Client: The target is an OmpR/PhoB-type domain-containing protein from Geobacillus, possibly just one domain of it: MVFRDKLAEEDETYVILDMRRGQAVFHGPHDSVGLPRRLVKLLRYLLENAPKVKRYDAIIANVWGDEEAVRNENVKKMINKLRKKLEQCFSEPTDQIIVNVRGEGYLWNCKIPYRIIVCLDEYEYFI

The starting design is an 82-residue minibinder: LRNRPINIVLRSESPSGLPAAVEVLDITLEEAEAAKARAASRFPGERLVANIERLPDGRANLSIDAASEELAVRVAREVRKL

Backbone model:
Amino acid sequence: MVFRDKLAEEDETYVILDMRRGQAVFHGPHDSVGLPRRLVKLLRYLLENAPKVKRYDAIIANVWGDEEAVRNENVKKMINKLRKKLEQCFSEPTDQIIVNVRGEGYLWNCKIPYRIIVCLDEYEYFI
Amino acid sequence: LRNRPINIVLRSESPSGLPAAVEVLDITLEEAEAAKARAASRFPGERLVANIERLPDGRANLSIDAASEELAVRVAREVRKL
Repeated sequence: MVFRDKLAEEDETYVILDMRRGQAVFHGPHDSVGLPRRLVKLLRYLLENAPKVKRYDAIIANVWGDEEAVRNENVKKMINKLRKKLEQCFSEPTDQIIVNVRGEGYLWNCKIPYRIIVCLDEYEYFI
Repeated sequence: LRNRPINIVLRSESPSGLPAAVEVLDITLEEAEAAKARAASRFPGERLVANIERLPDGRANLSIDAASEELAVRVAREVRKL
């Protein structure tokens, strides 16, 4: 058994996506914002894969699942909604936080580390 | 049956320098030890660093640092079987 002393690392600033039962809140450096369920799914997917570029088809599969007639335009609109929701949370423009890679897709471009919080009985639903 | 929910935190960065971690907060020491042992058993070839932090009330936080976020997710699925 190994015990670890959690000094200095616990003092770091981080952002939080709180997905616990009945909550869908993002806590950023400057403010917090409630997010609707589809935006939470999108944000979680980008965070979990940061800083990798996620292609449009991968975003569609992970956020819309098997829904019919979902196009790249729907992804663009959802990204713009997410960017707008996050504006109050960051001092930087959010198109620099959620970056478009032309012809490919999007990535989460933020050096602030993240935490995603779920309840044990909800874990599989959101992951 | 539990009187309070168990929170799981998936995080980027970890104290050991590995790029990801899973934390299971405010559980009994027995649960933390069992989950740590189960993770070690289920992922024997994987690069994991597990730690148990004792809390003032005698409960514990389990932390498992992982070599990737994908591995951290797999570990989280296993340790939720408390």

How does it sit?

Consultant: Every structure and outcome here is a computed prediction, not an assay result. The binder's first strand and flanking loops run along a target strand, with I6, I8, L10 and S12 making backbone hydrogen bonds to target L120, V118, I116 and Y114, respectively. Its second helix rests against target E48 and Y123, and its R80 forms a salt bridge with target E124.

Client: In the first step, R11 lies against the like-charged target R115, and N51 has no lasting contact. What's the binding outcome of R11K+N51S?

Consultant: No meaningful shift is predicted, so the starting design stays. K11 gains a salt bridge to target E10 but remains beside R115, so any repulsion probably persists.

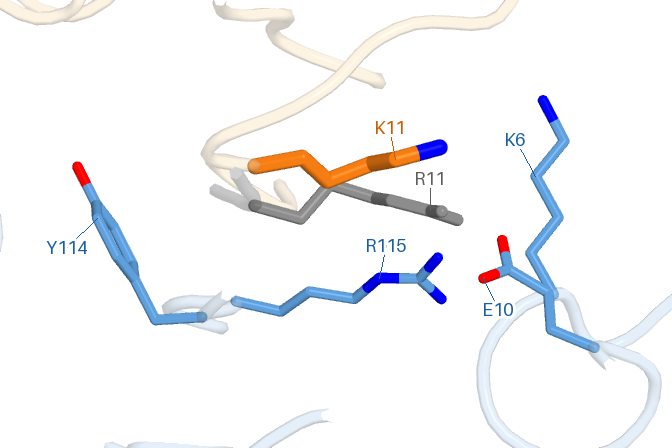
R11K near target E10 and R115, with the old side chain gray, the new one orange and target residues blue. Each close-up shows one of several predicted models, with close polar atoms joined by dashes; the text follows the consensus of the predictions, so the two can differ.

Client: V73, on the second helix, grazes target Y123. How does V73L alter the interaction?

Consultant: The predicted interaction is diminished. The binder shifts and L73 only brushes target E48, apparently adding bulk without useful packing.

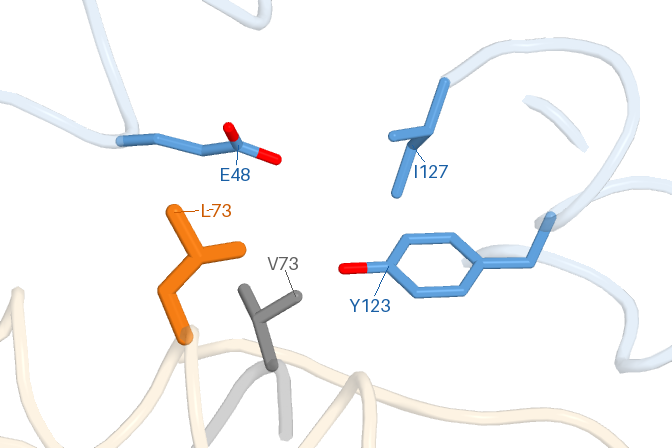
V73L with target E48, Y123 and I127.

Client: E23 forms a salt bridge with target K6 near target E10, and E53 just reaches that lysine. Characterise the outcome of E23D+E53K.

Consultant: Greatly impaired binding is predicted, with no reliable placement. A shorter acid and a new positive charge might both disturb the pairing with target K6.

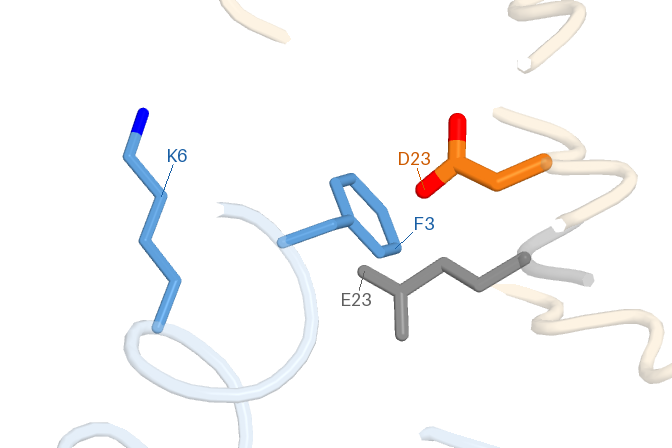
E23D with target F3 and K6.

Client: I6 packs against target L120, while I52, on the third strand, has no stable contact. What comes of I6V+I52H?

Consultant: A large predicted reduction, and no trustworthy pose. Valine may lose packing, or histidine may upset the binder's fold.

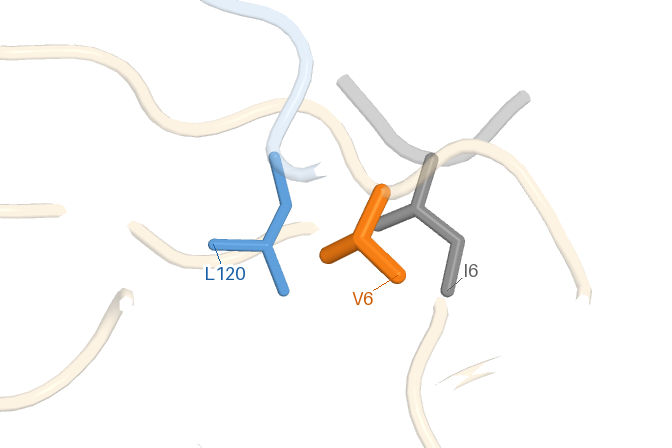
I6V with target L120.

Client: A39, on the first helix, makes no regular target contact. What does A39V do to the interaction?

Consultant: It is sharply diminished in the prediction, leaving the pose uncertain. The contacts don't explain this, though branched valine generally suits helices less than alanine.

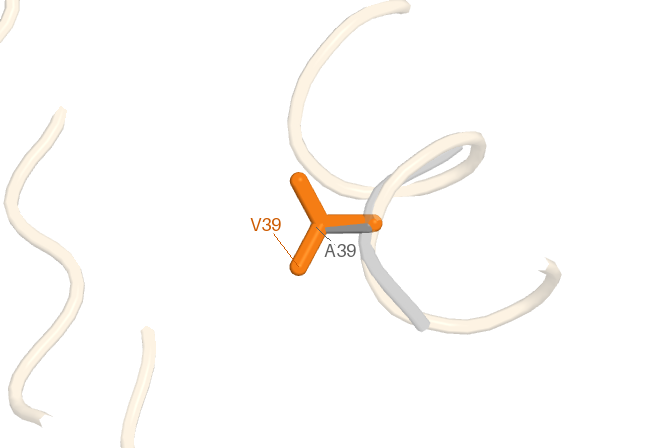
A39V, with the variant laid onto the earlier design's pose.

Client: N7, on the first strand, skims target R20, V118 and C119; loop residue P15 holds nothing steadily. How would you characterise N7D+P15Q?

Consultant: Severely impaired predicted binding, without a dependable pose. A new charge on the pairing strand or a looser loop could be responsible.

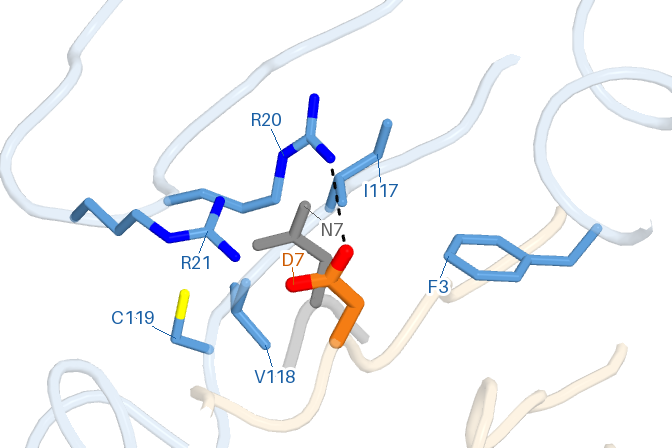
N7D with target R20, V118 and C119.

Client: On the second helix, V73 grazes target Y123 and A76 rests on it. What's the outcome of V73W+A76F?

Consultant: A predicted improvement, making this the best design so far. W73 lies against target R44, E48 and I116, and F76 against V118. The large rings plausibly cover surface that the small side chains cannot reach, though this step doesn't separate their effects.

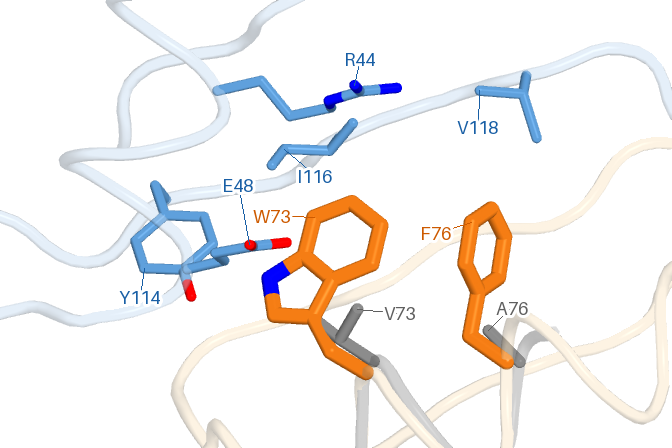
V73W+A76F with target R44, E48, I116 and V118, the old binder laid onto the new pose.

Client: In that design, E53 on the third strand has no persistent contact. How does E53Y alter the interaction?

Consultant: The modelled interaction is enhanced, and the replacement is carried forward. Y53 makes no steady contact either, so the effect seems indirect. As the binder shifts, W73 hydrogen-bonds to target Y114 and R80 regains its bridge to target E124, while E69 loses its packing against target Y114.

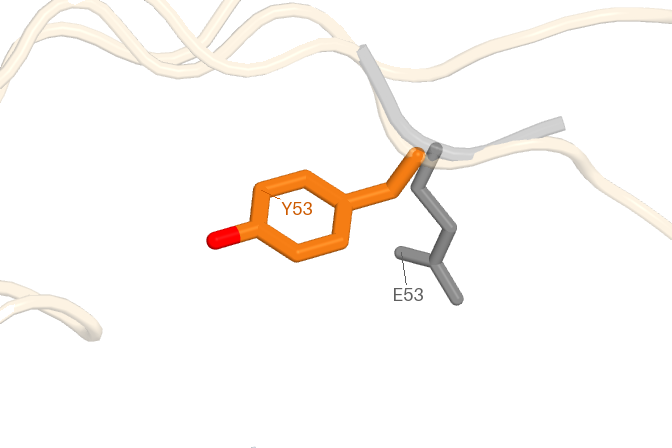
E53Y, with the old binder laid onto the new pose.

Client: E69 now skims target A50 and Y114, while W73 contacts target R44, E48, Y114 and I116. Characterise E69R+W73L.

Consultant: Essentially unchanged predicted binding, so neither is kept. In a shifted pose, L73 packs only against target E48, but R69 bonds to the backbone of target A50 and E70 pairs with target K52. Gains may offset losses.

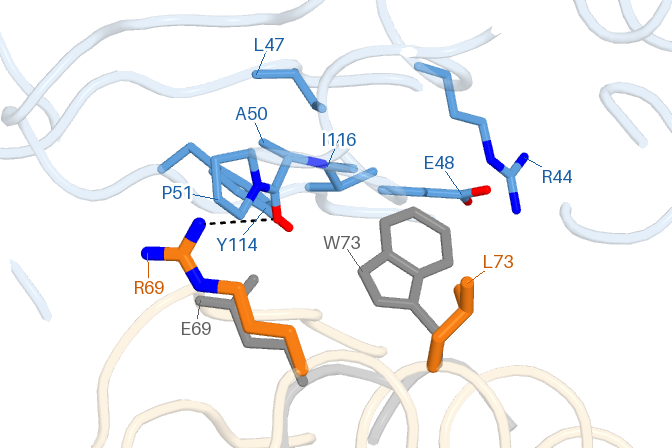
E69R+W73L with target R44, E48, A50 and Y114.

Client: N7 lightly touches target R20, V118 and C119, and S12 both bonds to and packs against target Y114. What's the outcome of N7E+S12G?

Consultant: A large reduction in predicted binding. The binder sits differently, with E7 bridging to target R20 and touching I117. G12 keeps a backbone bond to target Y114 but loses the packing, perhaps loosening that end of the strand.

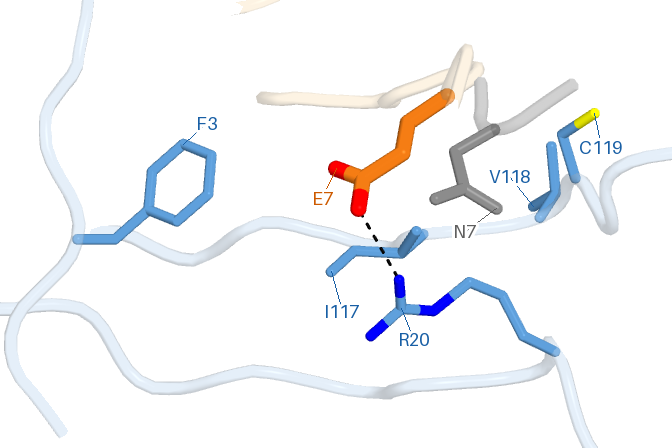
N7E with target R20 and I117.

Client: I6 leans on target L120, and F76 on target V118 and Y123. How does I6H+F76L affect the interaction?

Consultant: It is predicted to be greatly diminished. H6 keeps only the backbone bond, L76 hardly reaches target L120, and W73 loses much of its hold as the binder moves. Lost hydrophobic packing is a likely cause.

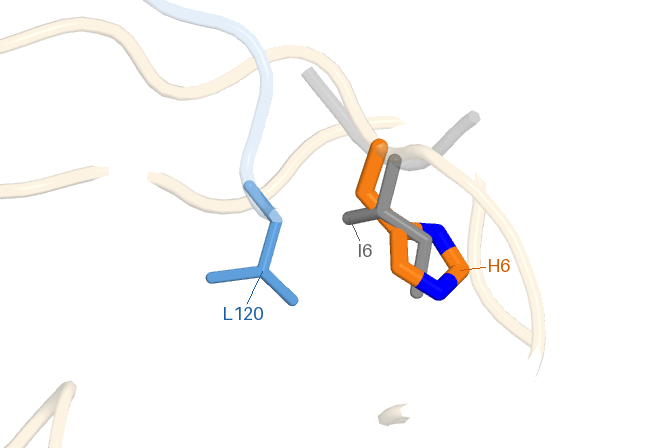
I6H with target L120.

Client: L10 pairs with and packs against target I116, and E13 rests on target P113. Characterise L10D+E13M.

Consultant: Heavily impaired binding is expected, and no clear pose emerges. Placing a charged aspartate against hydrophobic target I116 is a plausible cost, though methionine may contribute.

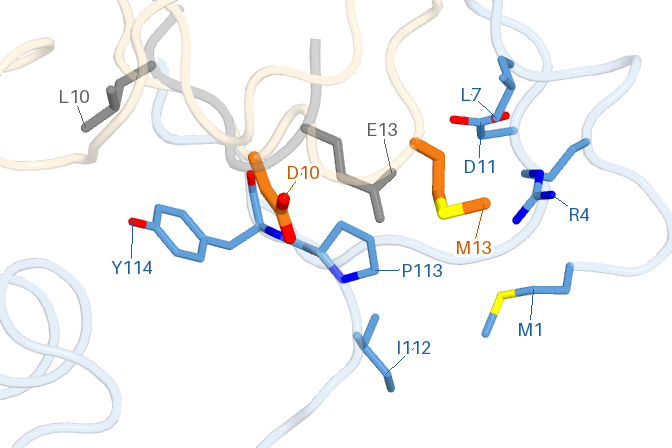
L10D+E13M laid onto the earlier design's pose, with target I112, P113 and Y114.

Client: F76 sits against target V118 and Y123. What's the outcome of reverting it alone, F76A?

Consultant: A large predicted reduction. A76 and W73 shift onto target F126, and the W73 hydrogen bond and the salt bridges to target E48 and E124 disappear. The phenyl ring appears to keep this design's helix in position.

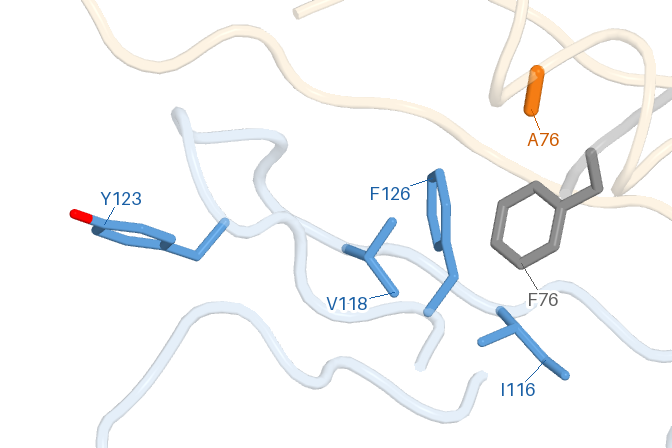
F76A with target V118, Y123 and F126.

Client: N7 brushes target R20, V118 and C119; R80 touches target L120 and Y123 and bridges to E124. How does N7Y+R80W alter the interaction?

Consultant: The computed interaction is much diminished. Y7 packs against target R20 and C119, and W80 against L120, but the salt bridge goes and W73 loses target E48, Y114 and I116. The added bulk may displace the helix.

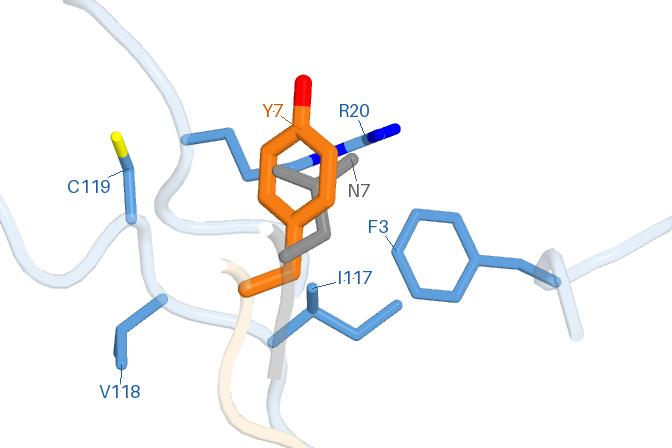
N7Y with target R20 and C119.

Client: Loop residue E13 rests on target P113, and helix residue E69 scarcely meets target A50 and Y114. Characterise E13D+E69Q.

Consultant: Improved binding is predicted, and both join the best design so far. D13 still touches target P113, though near the like-charged target E12. Q69 hydrogen-bonds to the backbone of target L47, E48 and A50, and both bonds to and packs against Y114. Its amide can donate hydrogen bonds where glutamate cannot, a likely reason, although neither replacement is tested alone.

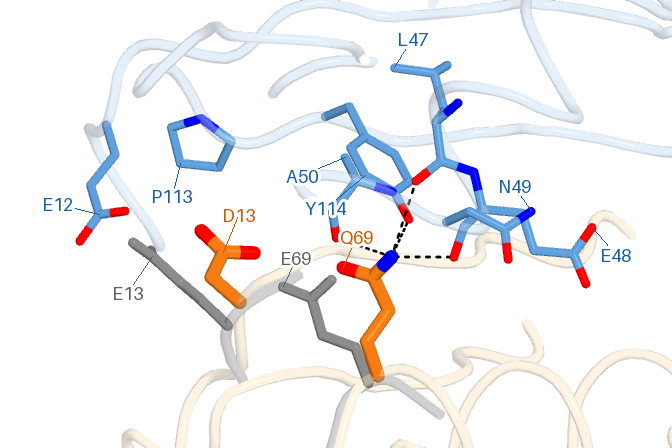
E13D+E69Q with target E12, L47, E48, A50, P113 and Y114.

Client: R11 still lies against target R115, and P15 has no steady partner. What's the outcome of R11M+P15G?

Consultant: A steep predicted reduction. M11 keeps the packing and the G15 backbone bonds to target R4, but F76 and R77 lose contacts with target Y123. A more flexible loop may let the binder slip.

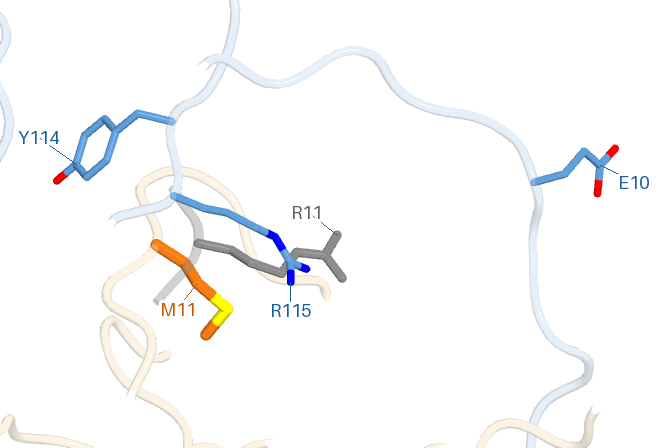
R11M with target E10, Y114 and R115.

Client: With I6 on target L120 and R11 on target R115, how does I6L+R11H change the interaction?

Consultant: It is diminished in the prediction. L6 keeps its contacts and H11 hydrogen-bonds to target R115, but the binder shifts and Q69 loses its bonds to target L47 and E48. Those losses may outweigh the local gain.

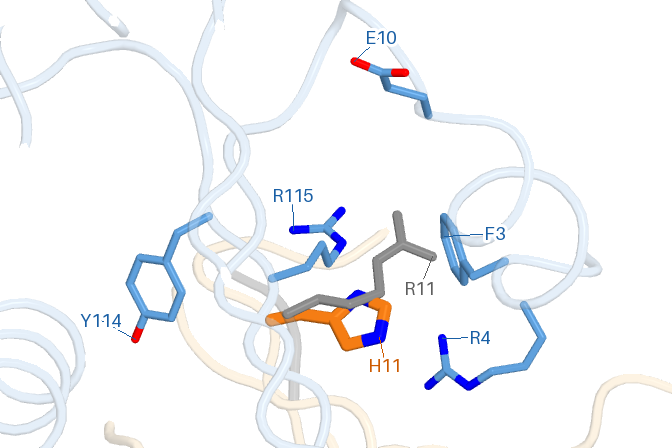
R11H with target E10, Y114 and R115.

Client: I8 packs against target V118 and L120, while R80 touches target L120 and bridges to E124. Characterise I8A+R80E.

Consultant: Predicted binding is about unchanged, so neither is kept. A8 retains its backbone bond and its contact with target L120. In a shifted pose, E80 bridges to target R44 and touches V118, which may compensate for lost contacts.

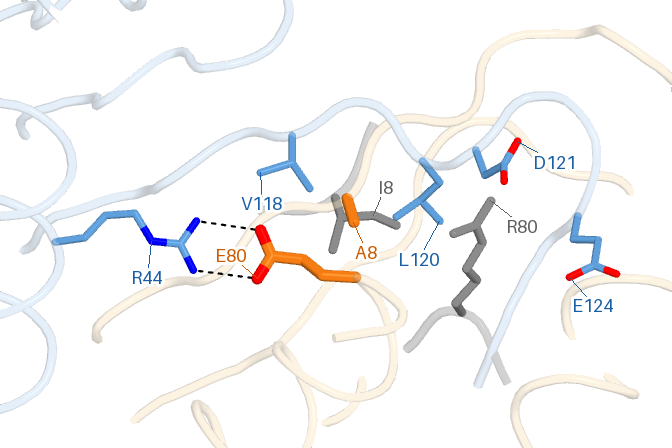
I8A+R80E with target R44, V118, L120 and E124.

Client: Which design is best overall?

Consultant: The one carrying E13D+E53Y+E69Q+V73W+A76F, which has a confidently modelled interface and is predicted to bind far better than the start: LRNRPINIVLRSDSPSGLPAAVEVLDITLEEAEAAKARAASRFPGERLVANIYRLPDGRANLSIDAASQELAWRVFREVRKL

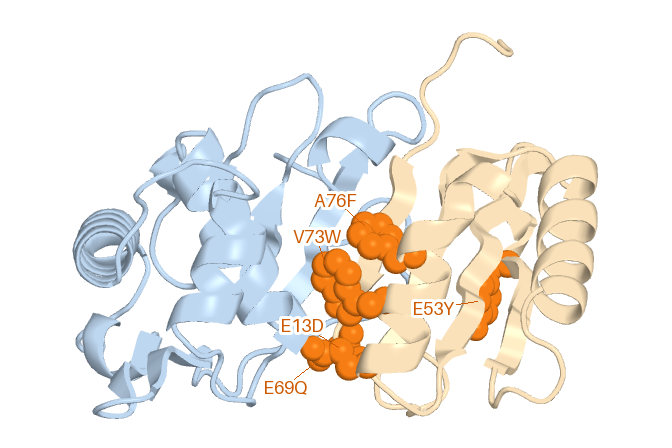
The final complex, with the target pale blue, the binder pale orange and side chains that differ from the start as orange spheres.

Client: What does this target want from a binder?

Consultant: The predictions favor a paired strand supported by a well-seated helix. Binder positions 6, 8, 10 and 12 supply the backbone bonds along target Y114 to L120. Hydrophobic I6 and L10, and S12, seem worth keeping, although each is changed only alongside another residue.

On the helix, the clearest preference is phenylalanine at 76, against target V118 and Y123. The predictions also favor tryptophan at 73 and a hydrogen-bond donor such as glutamine at 69, plus tyrosine at 53 outside the interface. Positions 8, 73 and 80 show some latitude in paired replacements.

They disfavor shrinking 76, valine at 39, and the pairs that put acids at 7 or 10, remove P15, add aromatic bulk at 7 and 80, or combine aspartate at 23 with lysine at 53. A new local contact tends not to help when the helix loses its hold.